Designing a minibinder for a bacterial YCII-related domain-containing protein

Target sequence: MADSGPAGLRSAPVSYFAVFREAGPAWEDGKGAFSQPAVNEHAAYISALADEGVVVFAGPLAGSEQGRIRVLLIADAEDENTIHACLAEDPWQRTNRIVTTSVEPWHLFVGAERLAAVHDIRA

Starting binder sequence: SRYIDDVIYNIMANMSEGSAEPYFRSYLSDKMREYPEGSEEYEEVKEELEEDFEEVLEDIRRRQ

Modelled complex:
């Protein structure tokens, strides 16, 4: 993408990442997400990433309550490696309770203006 | 003292009411599986968790 015009005005393609996560080997079967060990530490960590603007959306996919959790997370980060590094420090990922199965560029063609209206970089 | 974990409470208290409700319902569903259905403890914990969530809603409303 070519650079924008005058200083203070920038136009660039909006680029996010679609991140899929699922229950890992240490997930305790028969228990929901809020009953897993270290859920408070995990929730606080993901919330902190959201406060920093790295996590835009996150939540379990439908059907997670019927089986092992599956998660869609939308991230705003410089590159895949940044996302992998951030998620590797999630208390649940550090202990193999959840695993990140893919991190893929997500090109938001429809809805970019709506997302920009609700997703600001946080201090 | 709260029955809802402090971290989870604070996360919900920083949501909108519309977001906090389904989040709480998921939390409640998971927590109630830890108790035998039909027991006195089940009903007591459920009531306490629901009362704590009413406090969450009050906190959300005060912030708005």
């Amino acid at each position: 993408m070519a650079d924008s015009g005058p200083a203070g005005l920038r136009s660039a393609p909006v680029s996010y990442f679609a991140v899929f996560r699922e229950a890992g080997p240490a997930w305790e079967d028969g228990k929901g997400a809020f009953s897993q060990p270290a859920v408070n530490e995990h929730a606080a960590y993901i919330s902190a990433l959201a406060d920093e603007g790295v996590v835009v959306f996150a939540g379990p996919l439908a059907g997670s309550e019927q089986g092992r959790i599956r998660v869609l997370l939308i991230a705003d980060a410089e590159d895949e490696n940044t996302i992998h590094a951030c998620l590797a420090e999630d208390p649940w990922q550090r202990t193999n309770r959840i695993v990140t199965t893919s991190v893929e560029p997500w090109h938001l063609f429809v809805g970019a203006e709506r997302l920009a209206a609700v997703h600001d970089i946080r201090a | 003292s709260r029955y809802i974990d402090d971290v989870i409470y604070n996360i919900m208290a920083n949501m909108s009411e519309g977001s906090a409700e389904p989040y709480f319902r998921s939390y409640l569903s998971d927590k109630m599986r830890e108790y035998p259905e039909g027991s006195e403890e089940y009903e007591e914990v459920k009531e306490e968790l629901e009362e704590d969530f009413e406090e969450v809603l009050e906190d959300i409303r005060r912030r708005q």

Every structure here, and every verdict on binding, comes from a computed prediction of the interface, and none has been measured.

1. Q: What comes of swapping Ser26 to Trp in the binder's second helix? A: The variant scores above the starting design and becomes the template, the best design so far and the base for the next swap. Serine only grazes the target's Phe34. Tryptophan lies against target Ala33, Phe34, Pro60, Ser64, Glu65 and Ile69, and hydrogen-bonds to Glu65. Its broad ring probably fills space that serine leaves empty. Nearby, binder Ser29, Asp30 and Lys31 gain contacts, while Val7 and Ile11 in the first helix lose some and Asp30 gives up a backbone hydrogen bond to target Ser35.

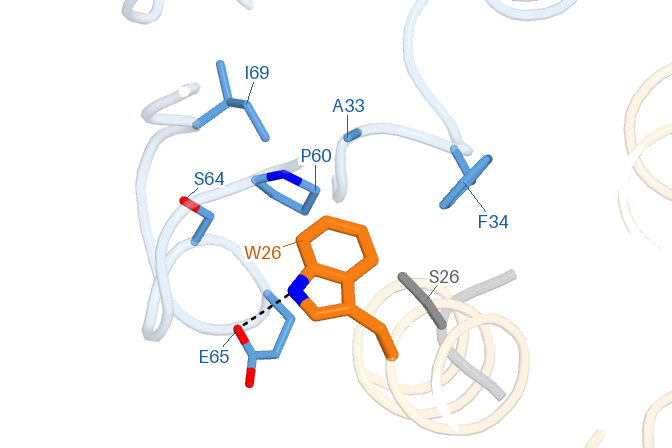
Ser26 to Trp beside target Ala33, Phe34, Pro60, Ser64, Glu65 and Ile69, with the old side chain gray, the new one orange and the target's residues blue. Throughout, dashed lines are the polar contacts of just the one model drawn; the description keeps to bonds found in a majority of the models.

2. Q: How does Ile8 to Phe fare in the binder's first helix? A: It scores above the template and is carried forward. Isoleucine touches only the target's Phe34, whereas phenylalanine also reaches Val39 and Ala43. All three are nonpolar, so the larger ring likely helps by covering more hydrophobic surface. The gain comes even though binder Asp5 slips away from target Asn40, and Trp26 from target Ala33 and Ile69.

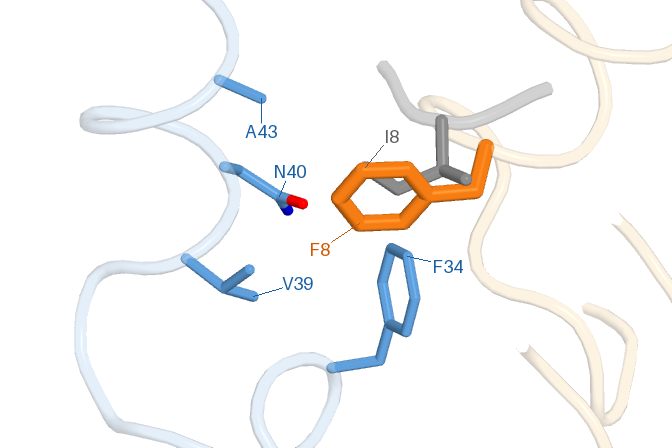
Ile8 to Phe, shown with target Phe34, Val39, Asn40 and Ala43.

3. Q: What does Ser29 to Lys do in the binder's second helix? A: It scores about level with the template, which stays as it is. Both side chains rest against the target's Glu65. A positive lysine might be expected to pair with that negative glutamate, but the model shows no new hydrogen bond.

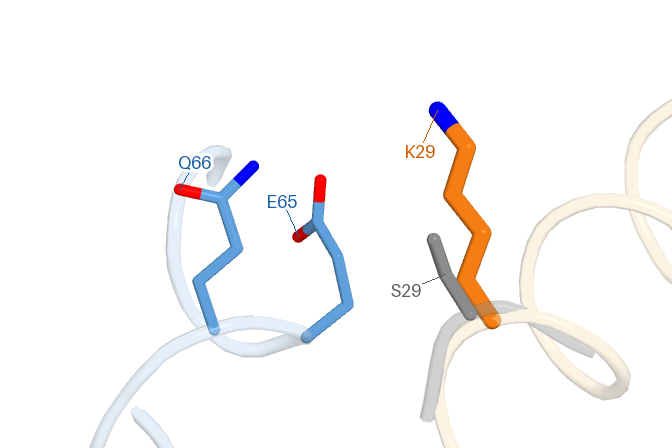
Ser29 to Lys, shown with target Glu65 and Gln66.

4. Q: What happens when binder Asn14 to Arg is combined with Tyr23 to Met? A: The pair scores above the template, and both swaps are kept. Position 14, in the first helix, has no lasting contact with the target before or after. At position 23, in the second helix, flexible methionine takes over tyrosine's contact with target Phe34. Binder Asp5 returns to target Asn40 and Val7 settles against Ala43 and Ala44. Meanwhile Trp26 loses its hydrogen bond to target Glu65, Ser29 leaves that same residue, and Asp30 loses its packing against Ala33. A closer fit of the first helix may explain the gain, but neither swap can be credited alone.

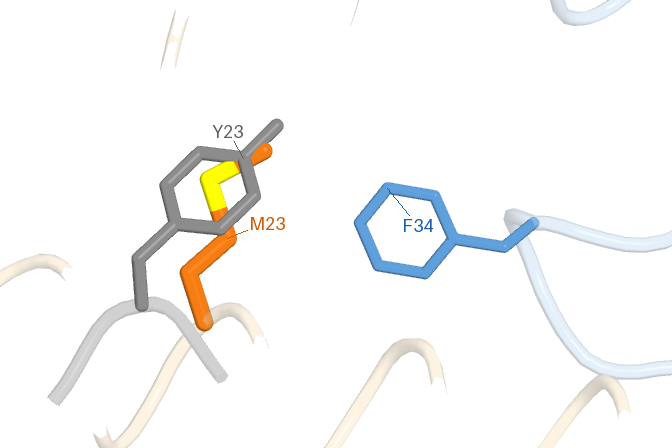
Tyr23 to Met, shown with target Phe34.

5. Q: What is the effect of Asp6 to Pro, where the binder's first helix begins? A: The design scores much the same as the template, so Asp6 stays. Neither residue keeps up any contact with the target. Proline often disrupts the middle of a helix but is readily accepted at its start, which may be why it makes so little difference.

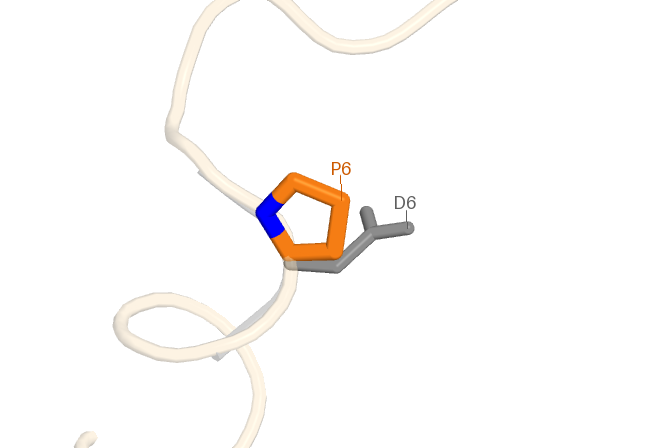
Asp6 to Pro, with no target residue near enough to be drawn.

6. Q: How does the binder do with Phe8 to Leu and Tyr27 to Lys together? A: This variant scores far below the template and is dropped. In the template, Phe8 covers target Phe34, Val39 and Ala43, while Tyr27 meets Phe34 from the second helix. The variant cannot be placed reliably on the target, so its contacts are unknown. Removing two aromatic rings from around Phe34, and putting a charge in place of one, plausibly spoils the hydrophobic fit, though the share of each swap is unclear.

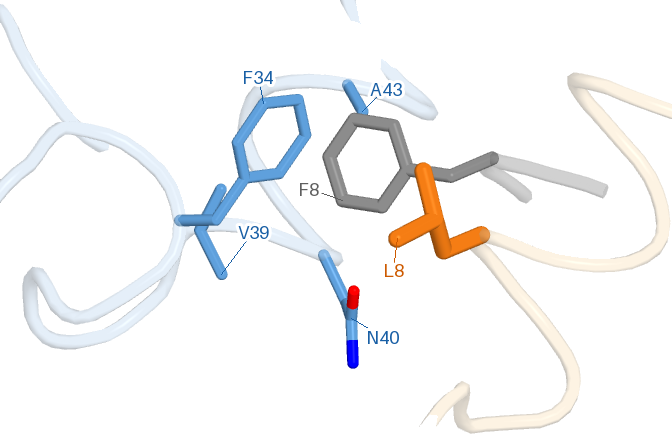
Phe8 to Leu, shown with target Phe34, Val39, Asn40 and Ala43.

7. Q: What follows from Val7 to Ser along with Lys31 to Met in the binder? A: Together they score well below the template, a large fall, and neither is kept. Valine sits against target Asn40, Ala43 and Ala44, but the smaller, polar serine only brushes Asn40 and Ala43. In the second helix, Lys31 hydrogen-bonds to the backbone of target Phe34, and methionine can only lean against that residue. Either loss could matter, and this round does not separate them.

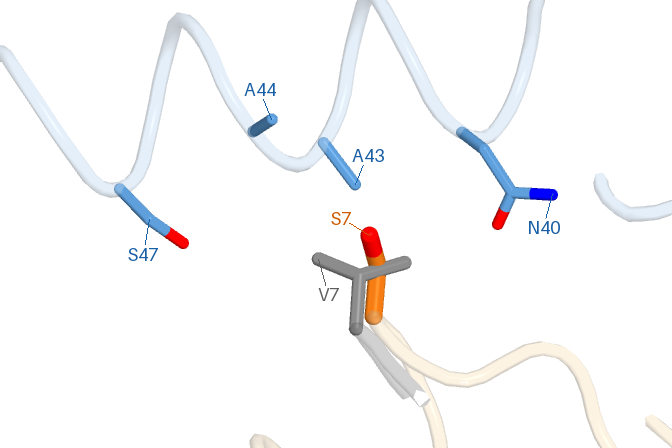
Val7 to Ser, shown with target Asn40, Ala43, Ala44 and Ser47.

8. Q: What does binder Ser29 to Lys do on the current template, which carries Arg14 and Met23? A: Here it scores far below the template, and Ser29 remains. The serine has no regular target contact, while lysine reaches target Glu65. Binder Trp26 regains its hydrogen bond to Glu65, Asp30 touches target Ala33, and Arg33 bonds to the backbone of target Gly67. In the other half of the interface, Asp5 loses both its hydrogen bond and its packing with target Asn40, and Val7 leaves Ala44. The binder may be shifting toward Glu65 at the first helix's expense. Since this swap is neutral in round 3, its effect appears to depend on the rest of the design.

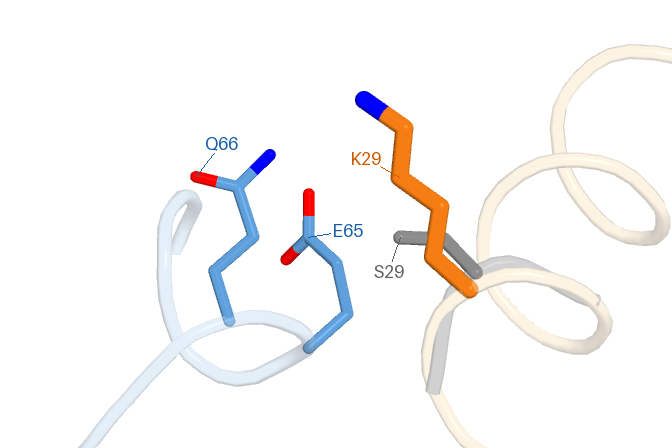
Ser29 to Lys near target Glu65 and Gln66, with the old binder laid onto the new pose.

9. Q: Where do Asp30 to Ile and Lys31 to Thr leave the binder? A: They leave it scoring far below the template, and both are discarded. Asp30 normally nestles against target Gly32 and Phe34, hydrogen-bonds to the backbone of Ala33 and Phe34, and uses its own backbone to bond to Ser35. Lys31 adds its bond to the Phe34 backbone. No dependable pose emerges for the variant. Isoleucine's side chain cannot hydrogen-bond and threonine is much shorter than lysine, so this polar network probably breaks down, through either swap or both.

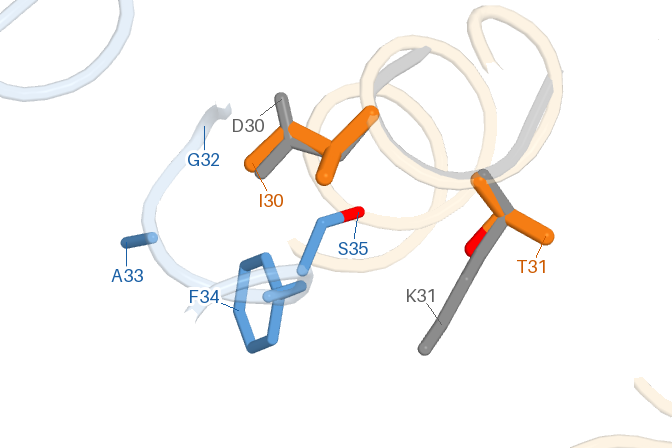
Asp30 to Ile and Lys31 to Thr near target Gly32, Ala33, Phe34 and Ser35, with the variant laid onto the earlier design's pose.

10. Q: And if binder Val7 to Ile is paired with Asp30 to Ala? A: The result scores far below the template, which is unchanged, and the model cannot settle on how the variant sits. Isoleucine is a modest enlargement of the valine that meets target Asn40, Ala43 and Ala44. Alanine removes the carboxylate that suits the backbone of target Ala33 and Phe34. Losing Asp30 is the likelier cause on chemical grounds, but crowding at position 7 cannot be ruled out.

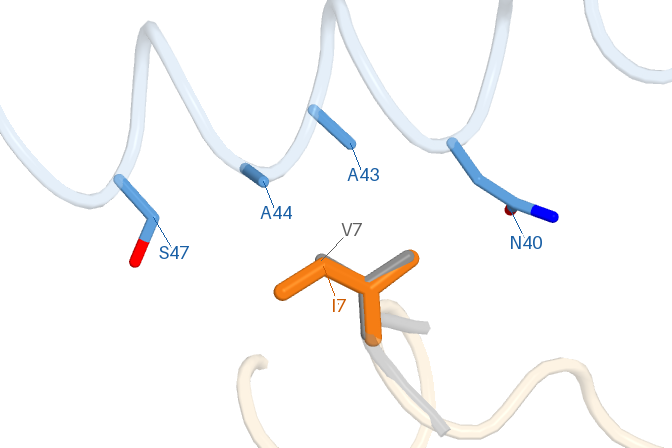
Val7 to Ile, shown with target Asn40, Ala43, Ala44 and Ser47.

11. Q: What does Lys31 to Glu do to the binder on its own? A: It scores far below the template and is set aside, with no trustworthy placement on the target. Lysine's amino group can donate a hydrogen bond to the backbone carbonyl of target Phe34, which a charged glutamate cannot. The swap also puts a negative charge close to the binder's own Asp30 and Glu34, and that may add to the cost.

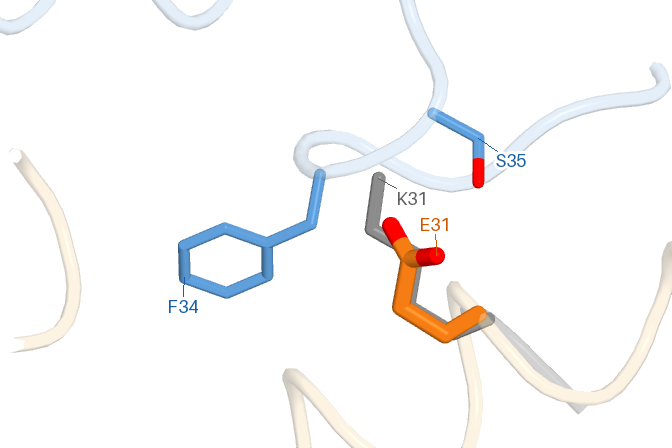
Lys31 to Glu near target Phe34 and Ser35, with the variant laid onto the earlier design's pose.

12. Q: How does Tyr27 to Val turn out in the binder's second helix? A: Valine scores far below the template, so tyrosine stays. The smaller side chain still touches target Phe34, but binder Met23 loses contact with that residue and Lys31 loses its hydrogen bond to it. New contacts from Trp26 to target Glu65 and Ile69, and from Ser29 to Glu65, do not make up for this. The tyrosine ring may help hold Phe34 where the neighboring binder residues can reach it.

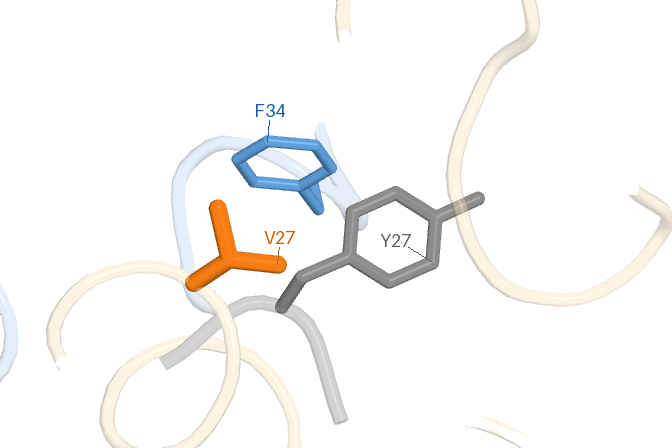
Tyr27 to Val, shown with target Phe34.

13. Q: What about binder Ile11 to Ala together with Tyr27 to Trp? A: The combination scores far below the template and is not adopted. Ile11 only skims target Ala43 and Ser47, while Tyr27 rests against Phe34. The variant's position on the target is too uncertain to read contacts from. Tryptophan may be too bulky here, or alanine may weaken the packing of the first helix, and the two possibilities cannot be told apart.

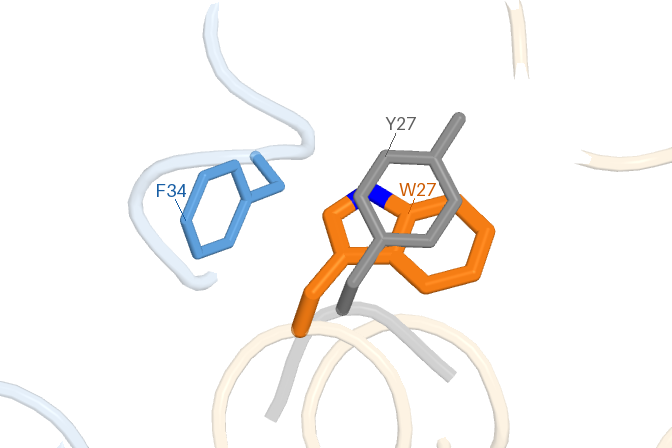
Tyr27 to Trp, shown with target Phe34.

14. Q: What is the outcome of Met23 to Phe in the binder? A: Phenylalanine scores far below the template, and methionine is retained. Both touch target Phe34, and the only loss seen is the hydrogen bond from binder Asp5 to target Asn40, so the contacts do not readily explain so large a drop. Together with the replacement of tyrosine in round 4, the result suggests that a flexible side chain fits this spot better than a rigid ring.

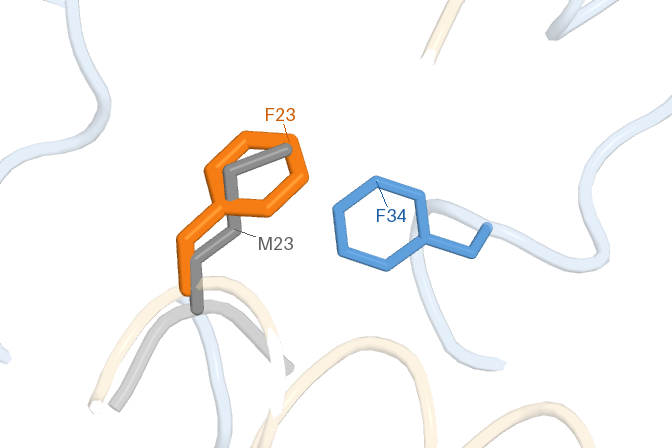
Met23 to Phe, shown with target Phe34.

15. Q: How does binder Lys31 to Met fare alone? A: It scores below the template, plainly though not drastically, and Lys31 stays. Methionine lies against target Phe34 but cannot make lysine's hydrogen bond to the backbone. The bonds from binder Asp5 to target Asn40 and from Glu34 to target Ser35 also disappear. Nonpolar contact seems only a partial substitute for the bond. The fall is smaller than in round 7, which suggests that Val7 to Ser adds a penalty there.

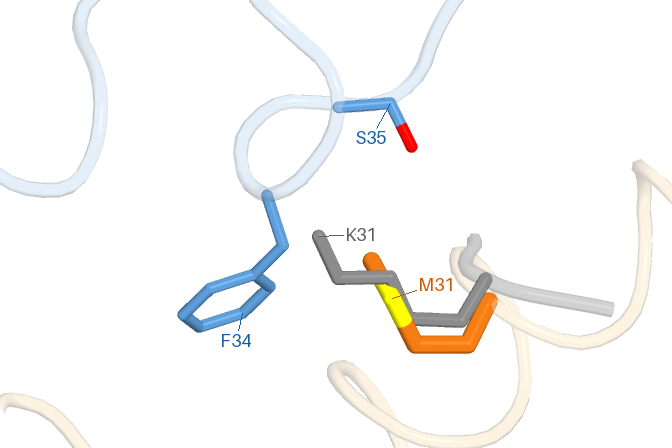
Lys31 to Met, shown with target Phe34 and Ser35.

16. Q: What does Tyr27 to Glu bring to the binder? A: The design scores far below the template and is not taken further, and the model finds no convincing way to seat it. A charged carboxylate is probably a poor partner for the nonpolar ring of target Phe34. Every replacement tried for Tyr27, alone or in a pair, does badly, so both the size and the aromatic character of tyrosine appear to matter.

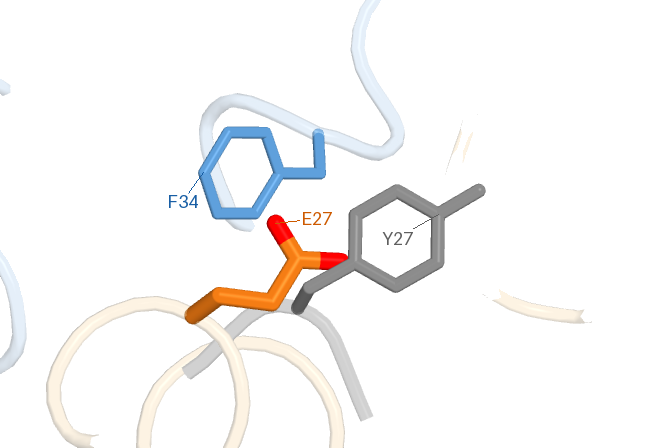
Tyr27 to Glu, shown with target Phe34.

The best design overall is the template from round 4, carrying Ile8 to Phe, Asn14 to Arg, Tyr23 to Met and Ser26 to Trp. It scores far above the starting design, and its interface is predicted with confidence.

Final binder sequence: SRYIDDVFYNIMARMSEGSAEPMFRWYLSDKMREYPEGSEEYEEVKEELEEDFEEVLEDIRRRQ

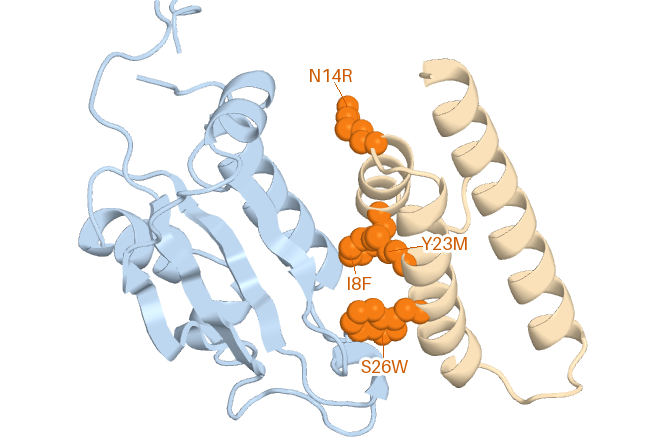
The whole final complex, with the target pale blue, the binder pale orange and the side chains that differ from the start shown as orange spheres.

The predictions favor a binder that surrounds the target's Phe34 with well-fitted hydrophobic side chains. These are phenylalanine at binder position 8, which also covers target Val39 and Ala43, methionine at 23, tyrosine at 27, and tryptophan at 26, which extends to target Pro60, Ser64 and Glu65. They also favor polar partners for the target's stretch from Gly32 to Ser35: Asp30 and Lys31 bond to its backbone, and binder Glu34 bonds to Ser35. At the binder's N-terminal end, Asp5 bonds to target Asn40, and the small, nonpolar Val7 fits against Asn40, Ala43 and Ala44.

The changes to avoid, by these predictions, are phenylalanine at 23, a small or charged residue at 27, and a residue at 31 that cannot make lysine's hydrogen bond. Asp30 and Val7 look worth preserving, although they are only ever changed alongside another residue. Added contact with target Glu65 is not reliably rewarded when contacts with Phe34 or Asn40 are lost in exchange.